# Fitting an antibody Fv to a tetratricopeptide repeat protein

An arginine stands on a helix of the target, a tetratricopeptide repeat protein from Streptomyces, with a run of leucines beside it. The site also takes in a glutamate on another helix and an acidic tail. The binder is an antibody Fv, made of a heavy and a light variable domain. Every structure and binding effect described here is computed, and none is measured.

Target sequence: RRVLGEDHPDTLSTAFNLAIDLAELGRTEAARDLGEDTLARRRRVLGEDHPDTLKTARLLELLEATEDVPDIE

Starting binder: VH: EVQLLESGGGLVQPGGSLRLSCAASGFTVSSYEMNWVRQAPGKGLEWVSSISPYKGTTYYADSLKGRFTISRDNSKNTLYLQMNSLRAEDTAVYYCARYTILGQMIWGQGTLVTVSS VL: QSVLTQPPSASGTPGQRVTISCTGTSSNIEKNIILSWYQQLPGTAPKLLIYGDIFHASGVPNRFSGSKSGTSASLAISGLRSEDFADYYCGTYDKSLNRLVFGGGTRLEIK

Predicted complex (target, then binder):
Amino acid sequence: RRVLGEDHPDTLSTAFNLAIDLAELGRTEAARDLGEDTLARRRRVLGEDHPDTLKTARLLELLEATEDVPDIE
Amino acid sequence: EVQLLESGGGLVQPGGSLRLSCAASGFTVSSYEMNWVRQAPGKGLEWVSSISPYKGTTYYADSLKGRFTISRDNSKNTLYLQMNSLRAEDTAVYYCARYTILGQMIWGQGTLVTVSS
Amino acid sequence: QSVLTQPPSASGTPGQRVTISCTGTSSNIEKNIILSWYQQLPGTAPKLLIYGDIFHASGVPNRFSGSKSGTSASLAISGLRSEDFADYYCGTYDKSLNRLVFGGGTRLEIK
Repeated sequence: RRVLGEDHPDTLSTAFNLAIDLAELGRTEAARDLGEDTLARRRRVLGEDHPDTLKTARLLELLEATEDVPDIE
Repeated sequence: EVQLLESGGGLVQPGGSLRLSCAASGFTVSSYEMNWVRQAPGKGLEWVSSISPYKGTTYYADSLKGRFTISRDNSKNTLYLQMNSLRAEDTAVYYCARYTILGQMIWGQGTLVTVSS
Repeated sequence: QSVLTQPPSASGTPGQRVTISCTGTSSNIEKNIILSWYQQLPGTAPKLLIYGDIFHASGVPNRFSGSKSGTSASLAISGLRSEDFADYYCGTYDKSLNRLVFGGGTRLEIK
């Protein structure tokens, strides 16, 4: 991985996909943290109305709605 | 490579019993919600039962009336469905499925249960 | 018992666009609902197409798209191909009942 602060579209796509992978594993809070960081960066780089920015925002809405992950230890 | 492989289907008489197995690979079965879903010939998908991750709380469709029991054996990484008091209406392909909180779902290939005299 | 209603069939010609609807029977289902779409080719197990209302499962082309508004969701398939002949199901997880709920399925015919 190149740079934590890098806002290149490919880096942001990797971060978005990792957030989805974390959520699939039941790591909802980690997924949410990464998604929030990715959303902030996509808003800055791509703008608020860009499809990838909107997709990232939707992911966070869904993760918030599922914050009660049952029986995860 | 995540895989689910069902087995144990077959022909059984009404009132009989059958145990279905679902061998999981590529993930730990106890870390995910596992489900049984069935599909009668020419019909749609019908949820049957689920078992929660870790704690293993079980849930069942109301139509089963306590005739089926879902379980898992973590040492074999395998999900089971014990079916008792089988009826003709239970004839279906039974699928094992893994569900996650974003609505992702991995399906097995299914195993056919035929309940007939 | 939650019901998701789909038309029993839909049809289109190669290259065209078709939309398959999925409608809930009450507002308690659409609140905080995560909706998925499944494709079932003849004689095969269902396979995930869309999850989280709009996200593509791995390997699913962009010509498949999901949307949801109010009590209704839609699967759109553009650039129809003969291999899209299948049954399509919507599905949700009802958190209050801890169970999956499926629509009745839509058979898509390609001419």

Residues are numbered sequentially along each chain, without an antibody numbering scheme. Binder residues are marked heavy or light.

At the start, light CDR-L2 surrounds target R58, with light D53 forming a salt bridge to it. In CDR-H3, heavy R98 pairs with target E24, and heavy L102 rests against target A23, L59 and L63. CDR-H2 meets the tail at target I72. Each variant is built on the best design so far, called the baseline, and compared with it.

## 1. Heavy P53R/L102V

Should heavy P53R/L102V be adopted, the target is predicted to be held about equally tightly. Heavy P53 in CDR-H2 lies against target I72, whereas the arginine only grazes target A23, G26 and V69. The shorter valine trades the leucine's close fit for glancing contact with target I20, L59 and L62.

Heavy R98 loses its salt bridge, but heavy Y32 meets target E24 and light I33 gains a backbone hydrogen bond to target R58. These gains may offset the losses. The baseline stays.

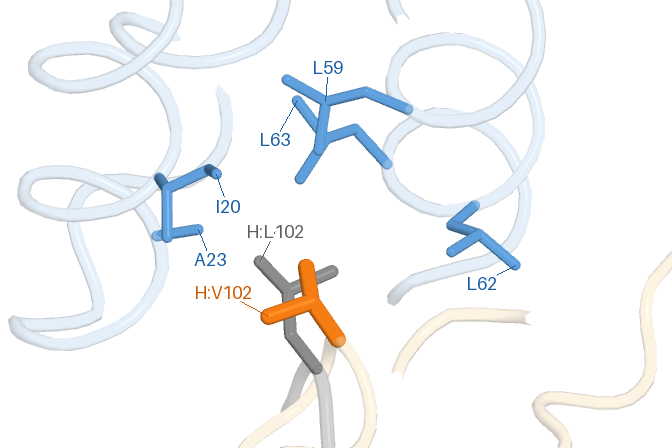
Heavy L102V near target I20, A23, L59, L62 and L63, with the old side chain gray, the new one orange and the target's residues blue. Only one of the repeated predictions is pictured each time, with dashes for its possible hydrogen bonds; the text counts only contacts that most of the models share.

## 2. Heavy T57S

Swapping in heavy T57S is expected to leave an equally good binder. Neither threonine nor serine at this CDR-H2 position keeps steady contact with the target, so removing a methyl group probably matters little. The change is not kept.

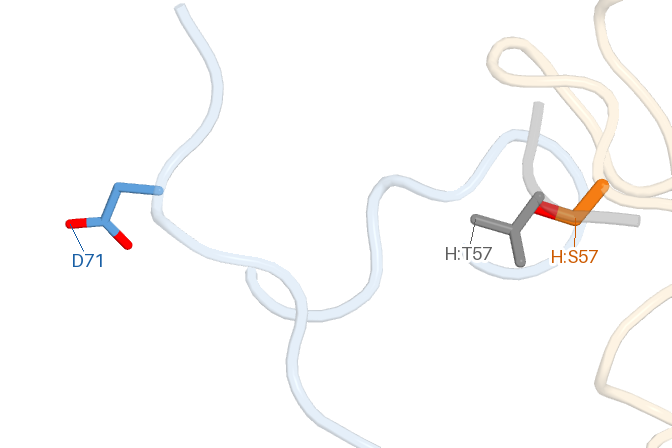
Heavy T57S, with target D71.

## 3. Heavy Y54R/light F55L

With heavy Y54R/light F55L on the binder, predicted binding goes up against the baseline. Heavy Y54 rests on target I72, while the arginine forms a salt bridge with target E73, a natural match for an acidic tail. Light F55 spans target F16, K55, R58 and L59, and the smaller leucine keeps only K55 and R58.

Heavy Y32 and T100 also gain hydrogen bonds to target E24, the former to its backbone. The benefit cannot be assigned to either change alone, and both enter the baseline.

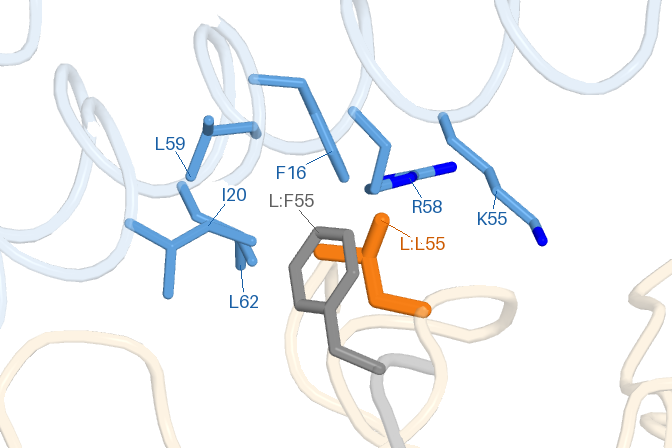
Light F55L among target F16, K55, R58 and L59.

## 4. Heavy P53K/Q104N

The modelled interface after heavy P53K/Q104N is plausibly less stable. Heavy P53 only brushes target D71 in this baseline, and the lysine finds no steady partner. Heavy Q104 in CDR-H3 hydrogen-bonds to target E24. Asparagine, one methylene shorter, still touches the glutamate but loses the bond, perhaps for lack of reach. The salt bridge from heavy R54 also disappears, and the variant is dropped.

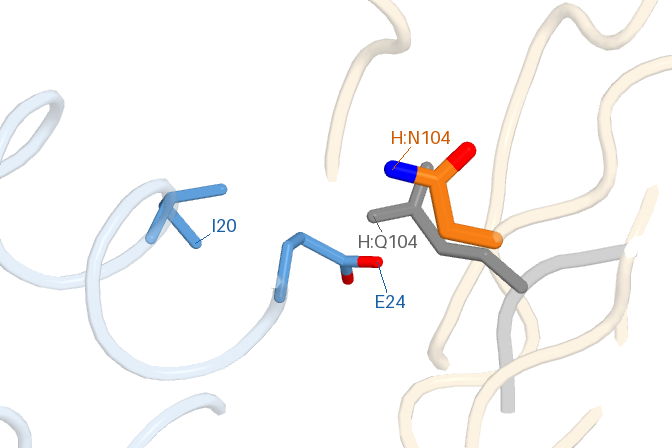
Heavy Q104N beside target I20 and E24.

## 5. Heavy T57Y/light G52R

By prediction, heavy T57Y/light G52R probably leaves the binder holding the target far less tightly. No reliable bound arrangement emerges, so the new contacts are unknown. Heavy T57 has no steady partner, but light G52 in CDR-L2 makes a backbone hydrogen bond to target R58. An arginine there could crowd the helix and bring like charges together, although the tyrosine may also contribute. The baseline stands.

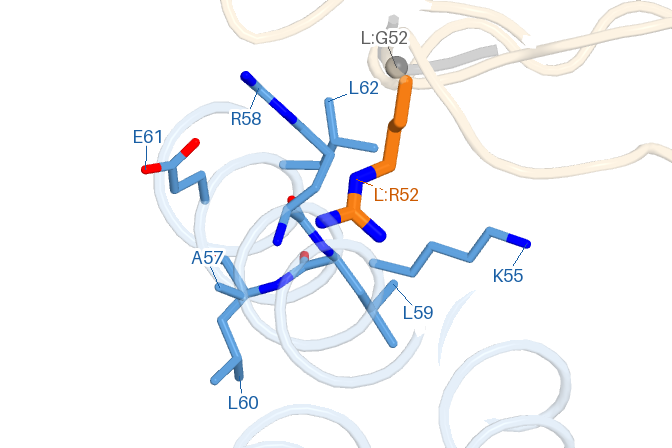
Light G52R laid onto the earlier design's pose, near target K55, R58, E61 and L62.

## 6. Heavy S52R/light Y51L

The binder bearing heavy S52R/light Y51L is predicted to stick far worse than the baseline. Heavy S52 in CDR-H2 hydrogen-bonds to target D71. The arginine touches that aspartate but forms neither a hydrogen bond nor a salt bridge, so opposite charge alone does not secure a pairing.

Light Y51, a framework residue, lies against target L62, and the leucine makes no steady contact. Heavy L102 also loses target I20 and E24. Either change could be responsible, and neither is kept.

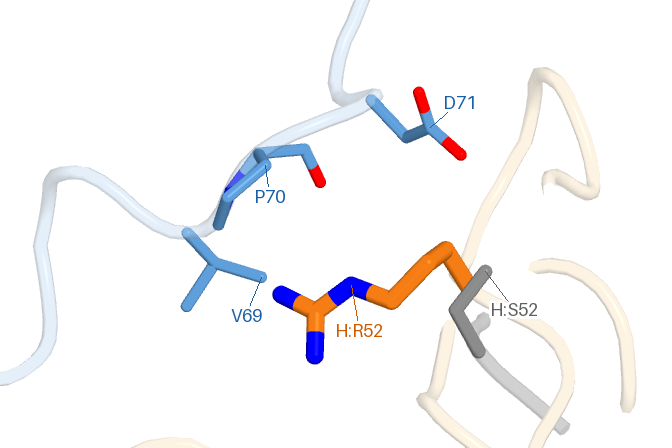
Heavy S52R beside target V69, P70 and D71.

## 7. Heavy R54Y/K55S

Should heavy R54Y/K55S be adopted, the computed hold on the target stays about the same. The restored tyrosine exchanges the salt bridge with target E73 for contact with target I72. Heavy K55 only skims target D71 and I72, and the serine has no steady partner. The tie suggests that the E73 bridge is dispensable, at least when a ring can rest on I72. The baseline retains heavy R54 and K55.

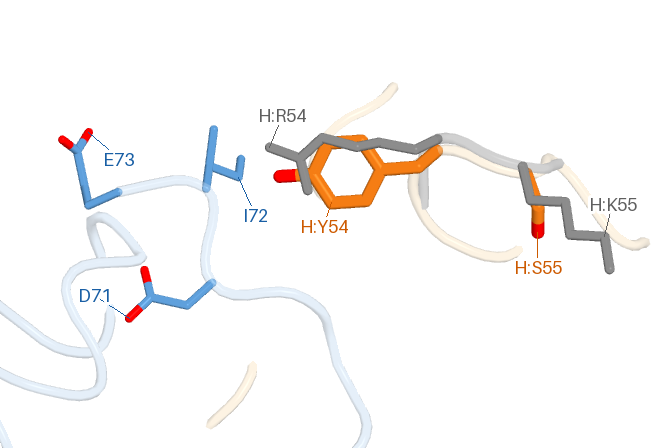
Heavy R54Y/K55S along target D71, I72 and E73.

## 8. Light I54E/L55Y

Swapping in light I54E/L55Y is predicted to give a much weaker binder, with no dependable bound structure. In the baseline, both CDR-L2 residues lie against target K55 and R58, and light I54 also reaches target L54.

Glutamate might seem suited to these basic neighbors, but lysine and arginine have long hydrocarbon stems that may prefer a nonpolar cover. Bulk alone is a doubtful explanation for the tyrosine, since the starting design accommodates phenylalanine there. The variant is set aside.

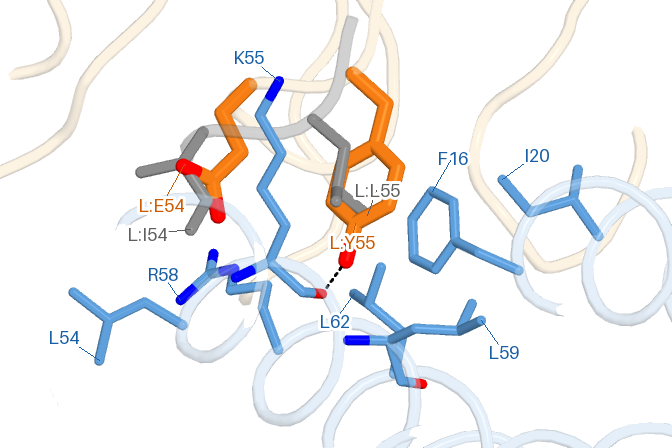
Light I54E/L55Y near target F16, L54, K55 and R58.

## 9. Heavy Y32L/light G52M

With heavy Y32L/light G52M, predicted binding falls steeply, and the model cannot place the binder with confidence. Leucine lacks the hydroxyl that suits heavy Y32, in CDR-H1, to bonding with the backbone of target E24. Methionine adds a side chain where light G52 approaches target R58. Since methionine is neutral, any problem it shares with the arginine of variant 5 is more likely one of space or backbone shape than of charge. The baseline is unchanged.

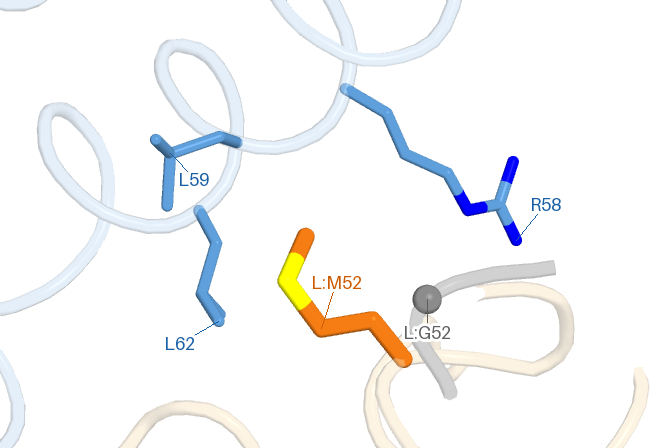
Light G52M near target R58, L59 and L62.

## 10. Heavy L102P

The interface after heavy L102P is computed to be less stable. The leucine reaches across two helices, touching target I20, A23, E24, L59 and L63, while proline contacts only L59 and L62. Heavy T100 also loses its hydrogen bond to target E24.

Because valine is tolerated in variant 1, albeit with a second change, smaller size may not be the whole explanation. Proline also restricts the backbone and removes its amide hydrogen, which could distort CDR-H3. Leucine stays.

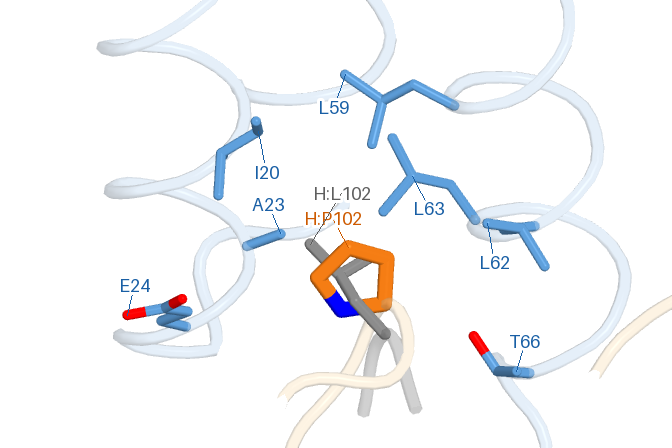
Heavy L102P among target I20, A23, E24, L59, L62 and L63.

## 11. Heavy I101V/light Y51Q

Probably, heavy I101V/light Y51Q leaves the binder with a far looser predicted grip. The valine in CDR-H3 keeps the isoleucine's contact with target T66 and adds A23. The glutamine gives up the tyrosine's contact with target L62 for a hydrogen bond to E24.

Meanwhile light D53 and L55 lose their close fit against target R58, and heavy R54 loses its salt bridge. Together with variant 6, this hints that light Y51 helps seat CDR-L2, though neither variant isolates it. Both changes are discarded.

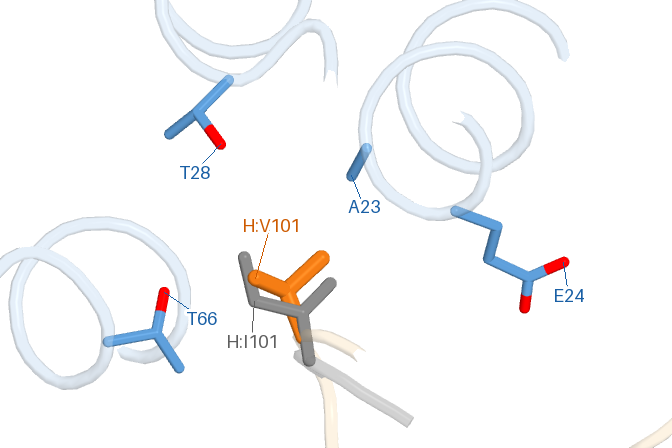
Heavy I101V near target A23, E24, T28 and T66.

## 12. Heavy Y32G/T100S

The binder bearing heavy Y32G/T100S is expected to stick better than the baseline. Glycine gives up the tyrosine's hydrogen bond to the backbone of target E24. Serine keeps the threonine's hydrogen bond to E24 with less bulk against it.

Heavy I101 now touches that glutamate and adds a backbone hydrogen bond, so the smaller residues may let CDR-H3 settle closer. The gain comes despite loss of the salt bridge between heavy R54 and target E73. The pair joins the baseline.

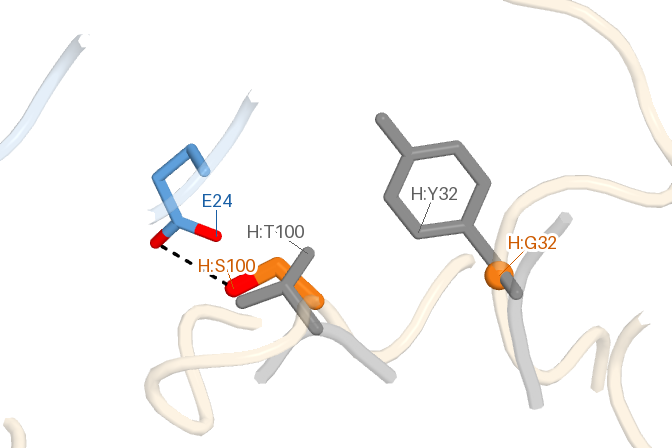
Heavy Y32G/T100S around target E24.

## 13. Heavy S100V/light I33A

Should heavy S100V/light I33A be adopted, the target is predicted to be held far more weakly. Valine has no hydroxyl, and the serine's hydrogen bond to target E24 gives way to a faint contact. In CDR-L1, light I33 covers target E61 and L62, whereas alanine offers only a backbone hydrogen bond to R58.

The binder shifts on the target, and heavy I101 loses its bond to E24 as well. Weakening both chains' footholds at once may explain the size of the drop. The baseline holds.

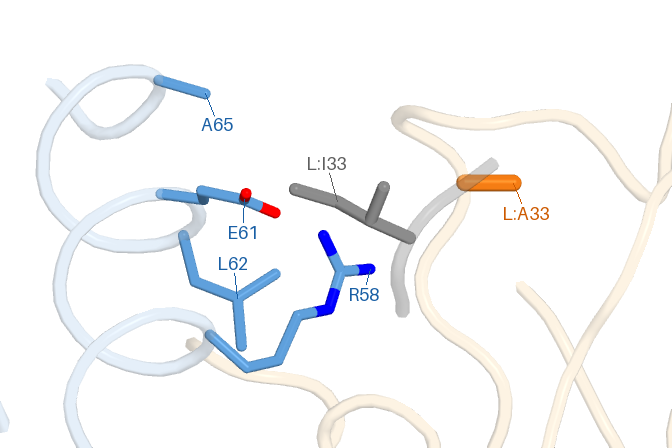
Light I33A near target R58, E61, L62 and A65.

## 14. Heavy L102W/light G52V

Swapping in heavy L102W/light G52V is expected to leave a much weaker binder, and no trustworthy complex is found. Heavy L102 fits among target I20, A23, E24 and L59, where tryptophan may be too large. Valine places a branched side chain at light G52, next to target R58. Every replacement of this glycine coincides with an uncertain pose, though always alongside another change. Neither change is carried forward.

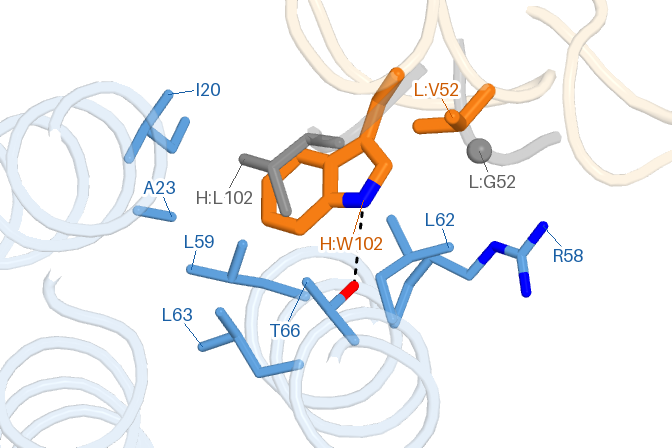
Heavy L102W/light G52V near target I20, A23, R58, L59 and L62.

## 15. Light I34R

With light I34R on the binder, computed binding rises above the baseline. The isoleucine in CDR-L1 hardly reaches target L62. The arginine lies along target L62 and V69, hydrogen-bonds to the backbone of L62 and A65, and forms a salt bridge with D68.

The end of a helix offers free carbonyl oxygens, and here an aspartate too, which probably suits a long, positively charged hydrogen-bond donor. Heavy S52 also engages target P70 and D71, while heavy I101 lets go of E24. This single change earns the improvement and enters the baseline.

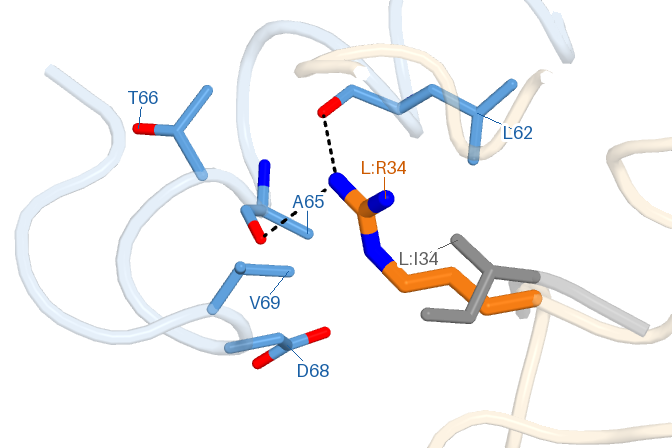
Light I34R beside target L62, A65, D68 and V69.

## 16. Heavy S31V/light I33V

After heavy S31V/light I33V, the predicted interface is plausibly less stable. Heavy S31 in CDR-H1 just brushes target I72, and the valine adds only slight contacts with target E24, L25 and G26. Light I33 spans target R58, E61 and L62, but valine reaches L62 alone. That lost coverage may account for the decline, along with lost contacts from heavy S52 and Y99 to the tail. The variant is not kept.

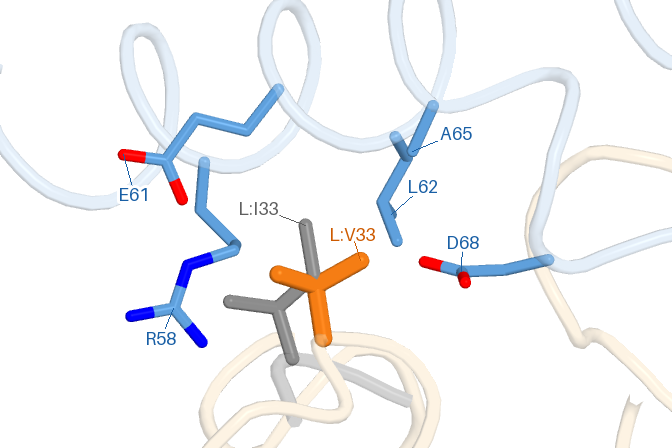
Light I33V near target R58, E61 and L62.

## 17. Light I33P/R34I

By prediction, light I33P/R34I probably leaves the binder holding the target much less tightly. Proline trades the isoleucine's coverage of target R58, E61 and L62 for contact with A65 and a backbone hydrogen bond to R58. Returning light R34 to isoleucine removes its backbone bonds and its salt bridge with target D68, leaving only weak contacts. Heavy S52 and P53 also lose contacts with the tail.

The reversal undoes the change that helps in variant 15, and proline may add to the cost. The baseline stays.

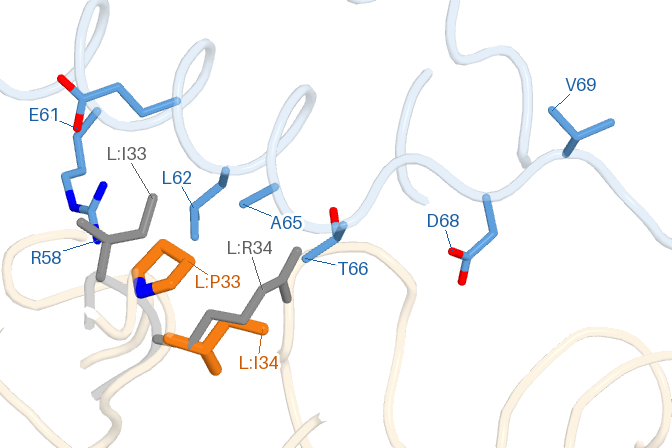
Light I33P/R34I along target R58, E61, L62, A65 and D68.

## The resulting design

The best design is variant 15, which carries heavy Y32G/Y54R/T100S and light I34R/F55L. It is predicted to bind far better than the starting design, and its interface is modelled with confidence.

Final binder: VH: EVQLLESGGGLVQPGGSLRLSCAASGFTVSSGEMNWVRQAPGKGLEWVSSISPRKGTTYYADSLKGRFTISRDNSKNTLYLQMNSLRAEDTAVYYCARYSILGQMIWGQGTLVTVSS VL: QSVLTQPPSASGTPGQRVTISCTGTSSNIEKNIRLSWYQQLPGTAPKLLIYGDILHASGVPNRFSGSKSGTSASLAISGLRSEDFADYYCGTYDKSLNRLVFGGGTRLEIK

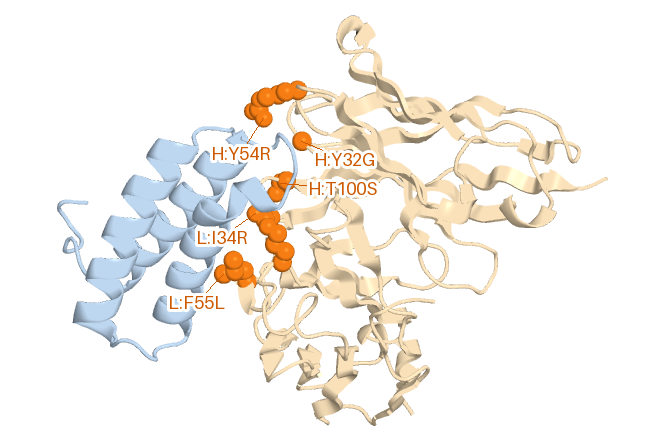
The whole final complex, with the target pale blue, the binder pale orange and side chains that differ from the start as orange spheres.

## What this target wants from a binder

Around target E24, the predictions favor hydrogen-bond donors and a countercharge: a small hydroxyl at heavy S100, a full-length amide at heavy Q104 and a salt bridge from heavy R98. Heavy G32 accompanies that serine. The neighboring patch of target I20, A23, L59 and L63 suits a medium aliphatic side chain such as heavy L102.

Around target R58, they favor glycine at light 52, an acid at light 53 and nonpolar cover from light I33, I54 and L55, with light Y51 against target L62. The clearest single gain is arginine at light 34, which engages both the helix backbone and target D68. Along the tail, heavy S52 bonds to target D71, while the salt bridge to E73 appears optional.

The predictions argue against proline at heavy 102. On the less certain evidence of paired changes, they also discourage adding a side chain at light 52, replacing light Y51 or I33, putting an acid at light 54, removing the hydroxyl at heavy 100, and placing large residues at heavy 52 or 102.